# Minibinder mutations against a Coriobacteriaceae HPr domain-containing protein

The target was the HPr domain-containing protein from Coriobacteriaceae.

Target sequence: MVEFTHVVQGRAGLHARPVAEICSFAGSYDGKITLAFSGQTVSTTDVMGVMGLGARQGDELRFSVEGPDEQSTADRLRAKLESCL

Starting binder: QFHFDREIFDITTDEGLDKFFEVMARVAEYFVRTPEDKQKFNDFMLQVLDAFRSGEPVTVEAEFAGIRTRLSDGIVVVENLDNQ

This is the structural model for those sequences.
Amino acid sequence: MVEFTHVVQGRAGLHARPVAEICSFAGSYDGKITLAFSGQTVSTTDVMGVMGLGARQGDELRFSVEGPDEQSTADRLRAKLESCL
Amino acid sequence: QFHFDREIFDITTDEGLDKFFEVMARVAEYFVRTPEDKQKFNDFMLQVLDAFRSGEPVTVEAEFAGIRTRLSDGIVVVENLDNQ
């Protein structure tokens, strides 16, 4: 299991496009990716659950990656987040 | 309160995709209740995103919670069947 945090940079926060990018990334991974914010944890297979977290610019999100190649997967996900969130 | 008959989105553009997801979030909030309908909703949303990212021409249809959805040629049509 690899955990890391990401601080939301985008002015629009965790809106539909970043949510879609996260869920699409996770859908190609043969393991588990979860996302936690404000005491709630959701699977990245749940598009509306991720959307419902409601994170805004400046909020800190916690990601958990567990499965094959979890370190390299976490590194790629972090890079994706920096580009879209 | 949220009401709609039919919505059309051009998901070949970032703006169209953003509008699509914005409206579909409200559709899910007001219409999608059962675990089965939530799964069908999620599957369709992922298929649209995959088509957007790949640029490949795909046709996808789904029906759930009284809602009919169709992606074809980069256009998504969403219809509320209960308002016909």

All structures and binding outcomes here were computed predictions, with no experiments behind them.

## R53Q and E79T

Together, R53Q and E79T were predicted to stabilize the complex. On binder helix 2, R53 had formed a salt bridge with target E21 and a hydrogen bond to target S24, but sat near the like charge of target K80. Q53 hydrogen-bonded to E21 and still rested on S24. Relief of repulsion may have helped, although the mutation was not separated from E79T, on strand 4, where neither residue made steady target contact. This candidate became the current lead.

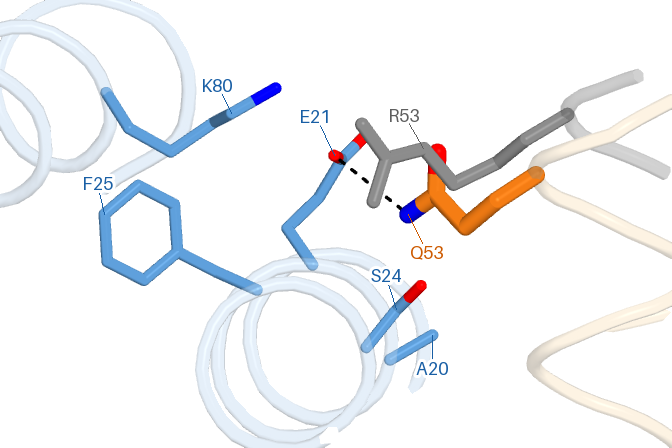
R53Q beside target E21, S24 and K80, with the old side chain gray, the new one orange and target residues blue. Dashes in these pictures mark polar contacts in a single prediction; the description keeps to bonds found in a majority of the models.

## N42L and Q53K

Predicted affinity fell sharply with N42L and Q53K. In the current lead, N42 on helix 2 hydrogen-bonded to the backbone of target T45 and V47, which a leucine side chain cannot do. Lysine also returned a positive charge to binder position 53. The candidate could not be placed reliably on the target, so either explanation remained conjecture.

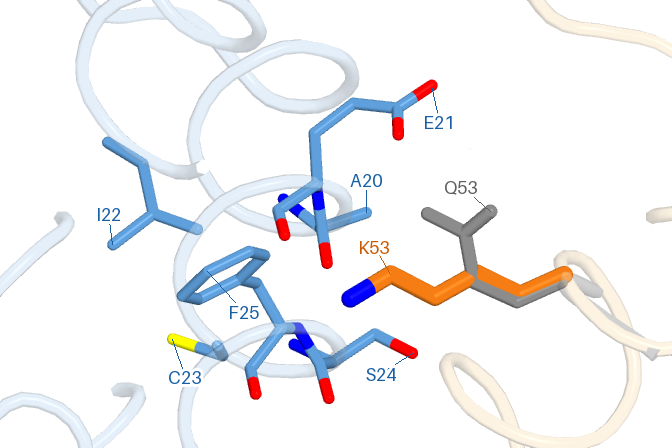
Q53K, laid onto the earlier design's pose, near target A20, E21 and S24.

## N42H

On its own, N42H made predicted binding much weaker. Histidine kept the hydrogen bond to the backbone of target T45 and leaned against target D46, but lost the bond to target V47. The small asparagine amide apparently had the right geometry to bridge both backbone sites, which the bulkier ring could not reproduce.

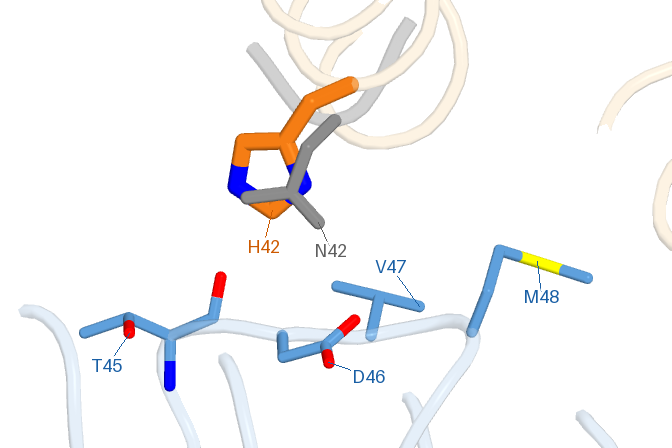
N42H beside target T45, D46 and V47.

## L46S and L49S

The helix 2 pair L46S and L49S was computed to be unfavorable. Both leucines had touched target V47, and L49 also covered target A20 and C23. Binder S46 only grazed the target, and S49 kept just A20. Binder D50 gained a hydrogen bond to target S24, but those from binder N42 to target T45 and binder Q53 to target E21 disappeared. Small polar side chains probably left this nonpolar patch poorly covered.

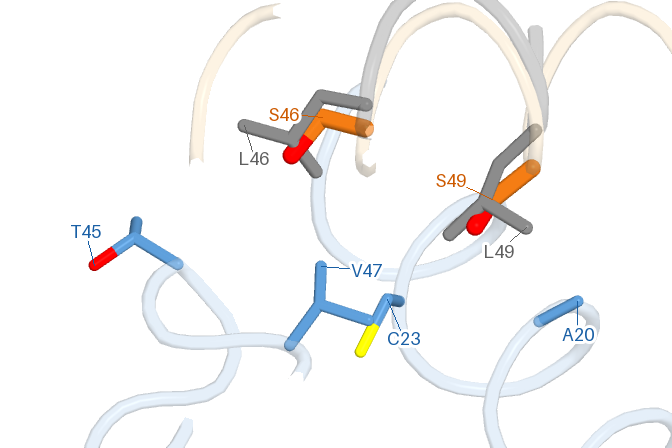
L46S and L49S facing target A20, C23, T45 and V47.

## D18E and F41L

With D18E and F41L, predicted affinity rose. D18 on binder helix 1 had only skimmed target H15, A16 and R17, whereas E18 lay against A16 and hydrogen-bonded to its backbone. On helix 2, L41 made less contact with target M48 than F41 had. Glutamate's extra reach seemed the likelier benefit, though neither mutation was tested alone. Both were carried forward.

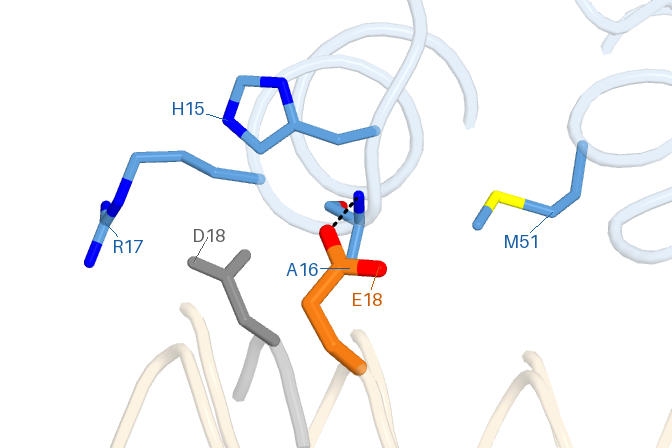
D18E near target H15, A16 and R17.

## E18D and N42K

Combining E18D with N42K was predicted to destabilize the complex severely. No dependable pose emerged, leaving the new contacts unknown. Both mutations replaced side chains that hydrogen-bonded to the target backbone, binder E18 at A16 and binder N42 at T45 and V47. Such bonds depend on distance and angle, so a shorter acid and a long, flexible lysine may have missed them.

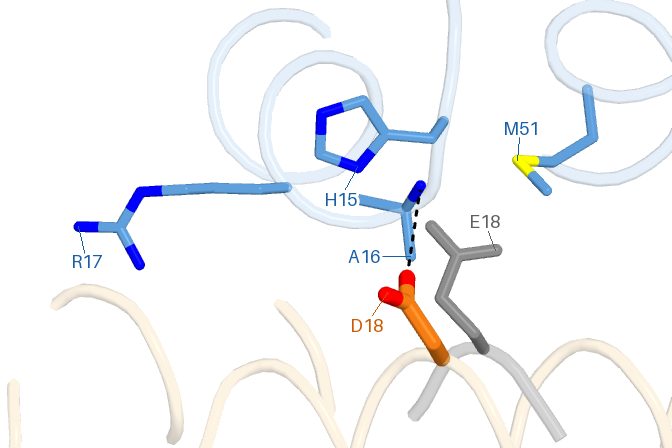
E18D with target H15, A16, R17 and M51.

## L17H and E18L

Predicted binding was far weaker for L17H with E18L. In the current lead, both helix 1 residues rested on target A16. Histidine made the first position more polar, and leucine removed the hydrogen-bonding group from the second. Either could have mattered, but the modelled placement was too uncertain to tell.

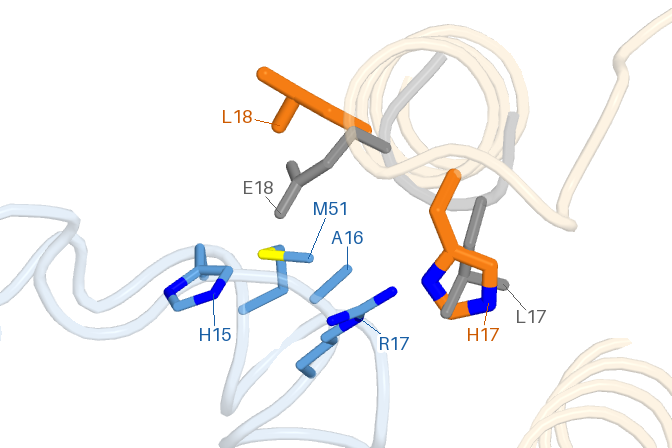
L17H and E18L around target H15, A16 and R17.

## D14E and Q53R

D14E and Q53R left predicted affinity essentially unchanged. On helix 1, E14 preserved the salt bridge that D14 made with target R17. Binder R53 added a salt bridge to target E21 and a hydrogen bond to target S24, but again approached target K80, so attraction and repulsion may have offset each other. The current lead kept D14 and Q53.

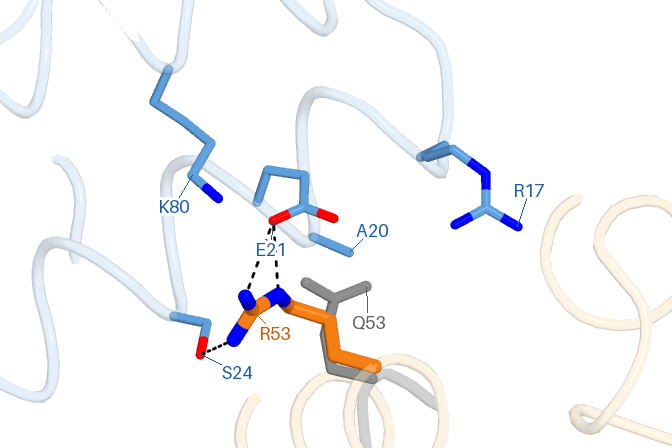
Q53R among target A20, E21, S24 and K80.

## L41M

The single mutation L41M was computed to be favorable. Leucine and methionine at this helix 2 position each only brushed target M48, so the contacts did not explain the gain. M41 became part of the current lead.

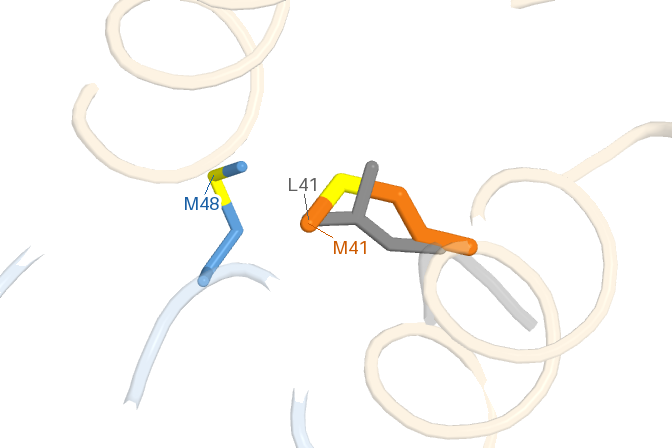
L41M next to target M48.

## M24Y and Q53K

A steep fall in predicted affinity followed M24Y and Q53K. M24 on helix 1 had lightly touched target M48, while tyrosine found no lasting contact. Binder K53 replaced a hydrogen bond to target E21 with a salt bridge, but lay close to target K80. Binder F21 also lost target V47, and binder D50 lost its bond to target S24. The new salt bridge apparently could not make up for these changes, and the blame could not be assigned to one mutation.

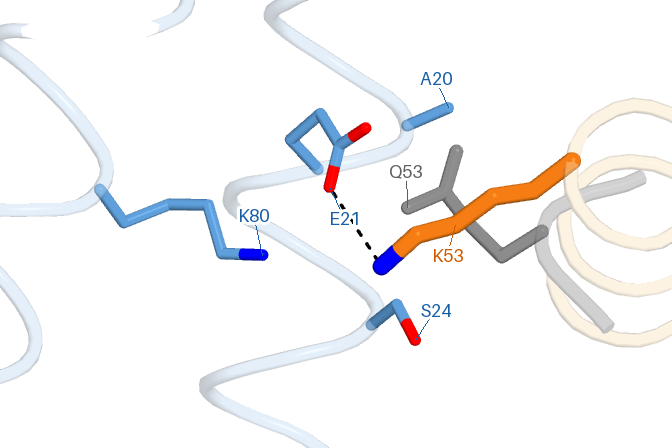
Q53K alongside target E21, S24 and K80.

## M45L and L46K

M45L and L46K, both on helix 2, weakened predicted binding. L45 retained methionine's contact with target V47 and added target M48, but K46 lay on target T45 instead of V47. Binder F21 gained M48 while losing target A16 and V19, and the bond from binder D50 to target S24 was lost. As with serine earlier, a polar residue at position 46 may have been a poor partner for V47, though both came with a second mutation.

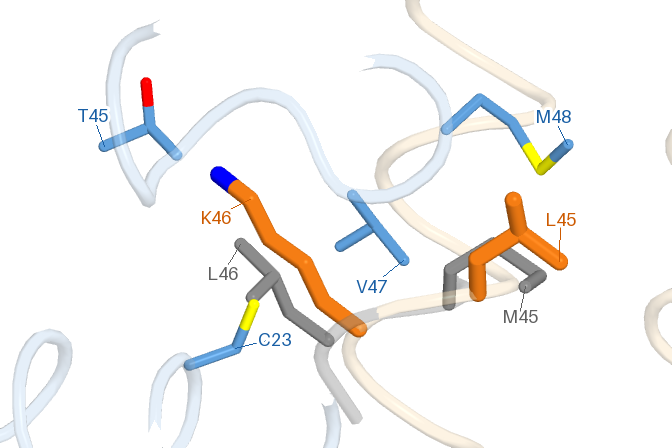
M45L and L46K opposite target T45, V47 and M48.

## A28L and L49V

Predicted binding was stronger with A28L and L49V. On helix 1, A28 had no steady contact in the current lead, whereas the longer L28 reached target M48. Binder V49 kept target A20 and C23, trading target V47 for S24. Binder F21 also gained M48, and binder Q53 gained S24. Fuller nonpolar cover of M48 and a closer fit along the target helix could each have contributed. The candidate became the current lead.

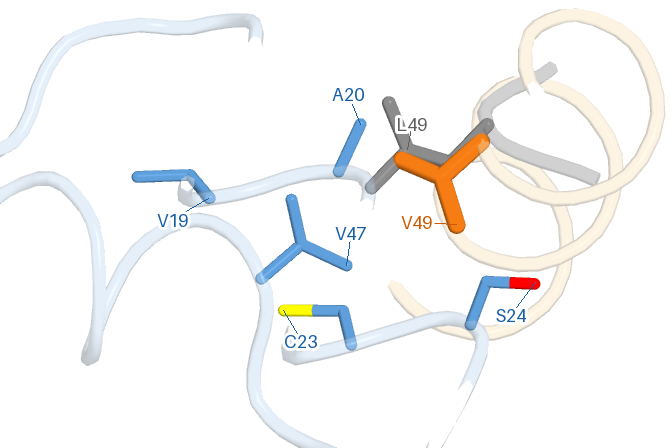
L49V with target A20, C23, S24 and V47.

## F21E and Q53K

The candidate carrying F21E and Q53K was computed to be highly unfavorable. F21 on helix 1 had spanned target A16, V19, V47, M48 and M51. Glutamate touched target H15, A16 and M51 and bonded to the A16 backbone, but gave up the rest, while binder E18 lost its own hold on A16. Binder K53 scarcely reached target S24 and S28. Putting a charge into a hydrophobic site was probably costly, although lysine may have added to the loss.

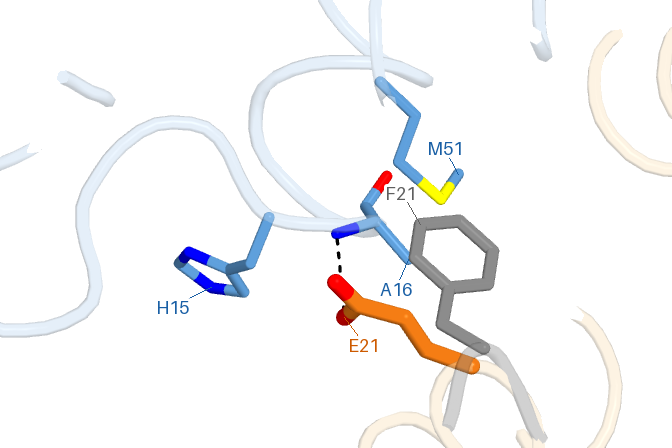
F21E near target H15, A16 and M51, with the old binder laid onto the new pose.

## F21S and K38R

F21S with K38R was predicted to destabilize the complex greatly. Of the phenylalanine's partners, serine retained only target M51. On helix 2, R38 formed a salt bridge with target D46, which K38 had hardly reached, but binder V49 lost target A20 and binder D50 lost its bond to target S24. An added charge pair seemed a poor exchange for the ring's nonpolar contacts.

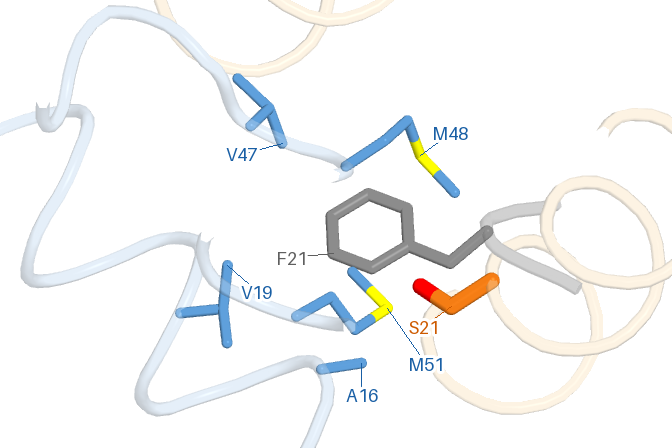
F21S facing target A16, V19, V47, M48 and M51.

## F21V

Predicted affinity fell with F21V alone. Valine still touched target M48 and M51 but no longer reached target A16, V19 or V47. Since the side chain stayed hydrophobic, the result suggested that this site also required the size and shape of the ring.

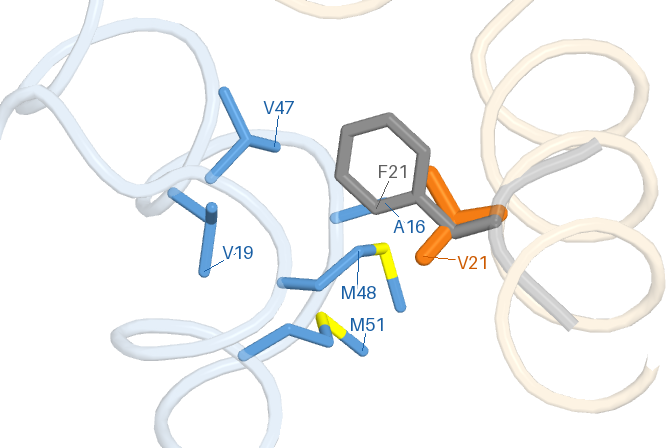
F21V amid target A16, V19, V47, M48 and M51.

## D14E and D50T

D14E paired with D50T gave weaker predicted binding. Binder E14 maintained both the packing and the salt bridge with target R17. On helix 2, T50 lost the hydrogen bond that aspartate made to target S24. Binder F21 and L28 also lost target M48, and binder V49 lost target C23. The preserved contacts at position 14 made D50T the likelier cause, though it was not isolated.

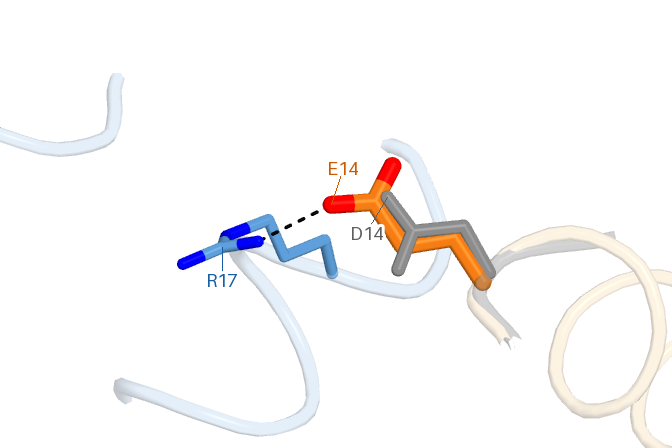
D14E beside target R17.

## L17Q and F21W

The combination of L17Q and F21W was computed to be strongly unfavorable. Tryptophan contacted the same target residues as phenylalanine, but Q17 only grazed target A16, where leucine had sat. Binder E18 lost its hydrogen bond and packing at A16, and binder D14 no longer packed against target R17. The larger ring, the polar glutamine or both may have loosened this end of helix 1.

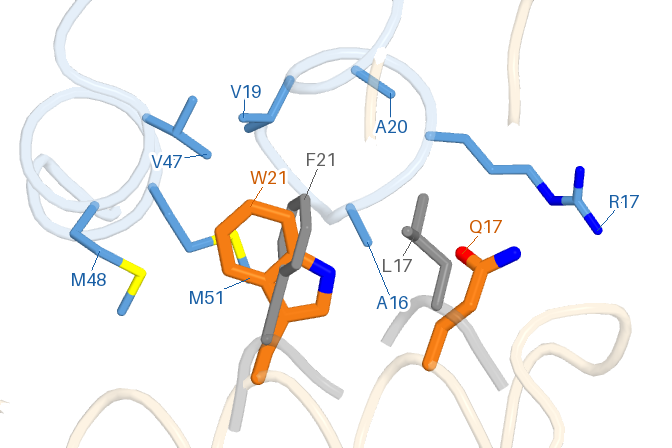
L17Q and F21W with target A16, R17, V19, V47, M48 and M51.

## V49Y

V49Y by itself lowered predicted affinity substantially. Tyrosine kept target A20 and reached target V47, but gave up valine's contacts with target C23 and S24. Binder F52 and Q53 both lost A20, and binder F21 lost target M48. The ring was probably too bulky for helix 2 to sit as closely, and a new hydrogen bond from binder E18 to target H15 did not appear to compensate.

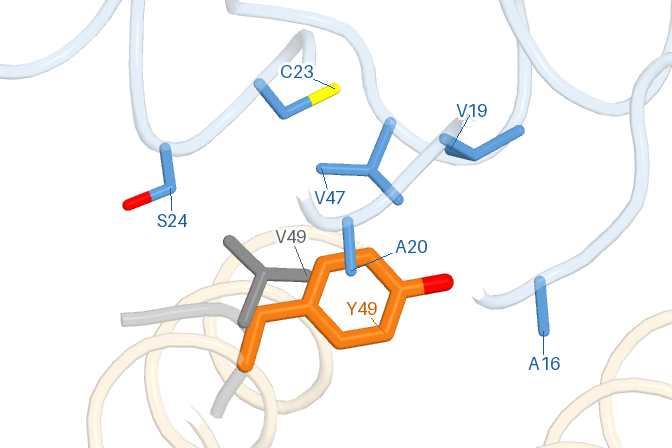
V49Y near target A20, C23, S24 and V47.

## V49R and Q53R

With V49R and Q53R, predicted binding was much weaker. Binder R49 retained target C23 and S24 but lost target A20, while binder R53 lay on target S24 and G27, away from A20 and E21. Binder L28 lost target M48, and binder D50 lost its bond to S24. Two long, charged side chains may have shifted the binder on a surface that suited a compact nonpolar residue at position 49.

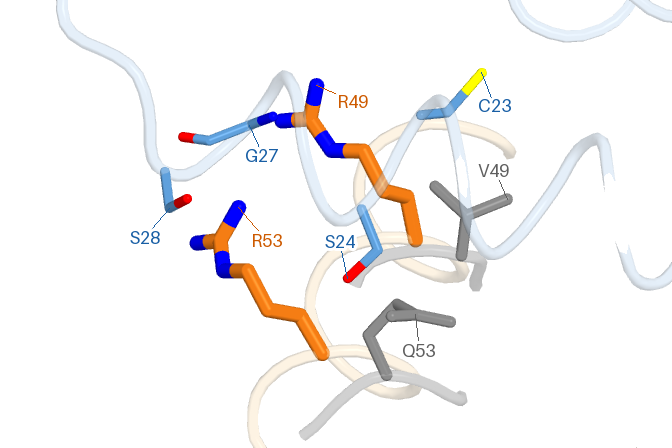
V49R and Q53R near target C23, S24 and G27, with the old binder laid onto the new pose.

## The best design

The candidate that added A28L and L49V ranked highest, with far stronger predicted binding than the starting binder. Relative to the start, it carried D18E, A28L, F41M (by way of leucine), L49V, R53Q and E79T.

Final binder: QFHFDREIFDITTDEGLEKFFEVMARVLEYFVRTPEDKQKMNDFMLQVVDAFQSGEPVTVEAEFAGIRTRLSDGIVVVTNLDNQ

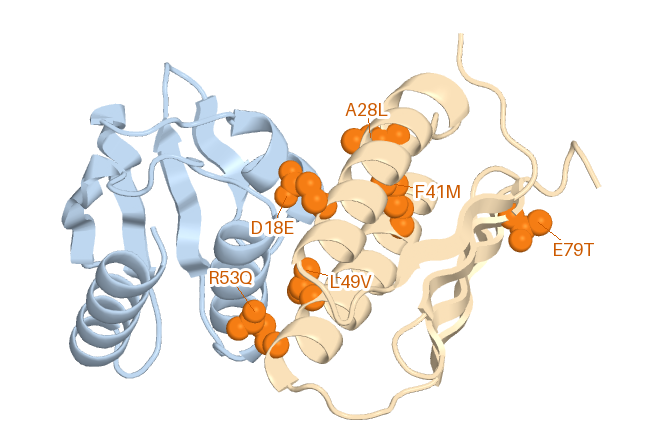
The final complex, with the target pale blue, the binder pale orange and side chains that differ from the start as orange spheres.

## What this target wants from a binder

The predictions favored a hydrophobic center built around binder F21, which spanned target A16, V19, V47, M48 and M51. Nonpolar binder residues surrounded it: L17 on target A16, L28 and M45 on target M48, L46 on target V47, and F52 on target R17 and A20. A compact aliphatic residue such as valine suited binder position 49, opposite target A20, C23 and S24. Methionine was preferred to leucine at binder position 41, for no evident structural reason.

Around that center, the predictions favored polar side chains of suitable reach: binder N42 for the backbone of target T45 and V47, E18 for the backbone of target A16, D50 for target S24, and an acid at position 14 for target R17. Neutral glutamine served well at binder position 53, where a positive charge could pair with target E21 but risked repulsion from target K80.

The clearest things to avoid, from single mutations, were shrinking binder F21 to valine, replacing N42 with histidine and placing tyrosine at position 49. Paired mutations argued less directly against other replacements of binder F21 or N42, polar residues at positions 17, 46 and 49, and giving up the hydrogen bonds of E18 or D50.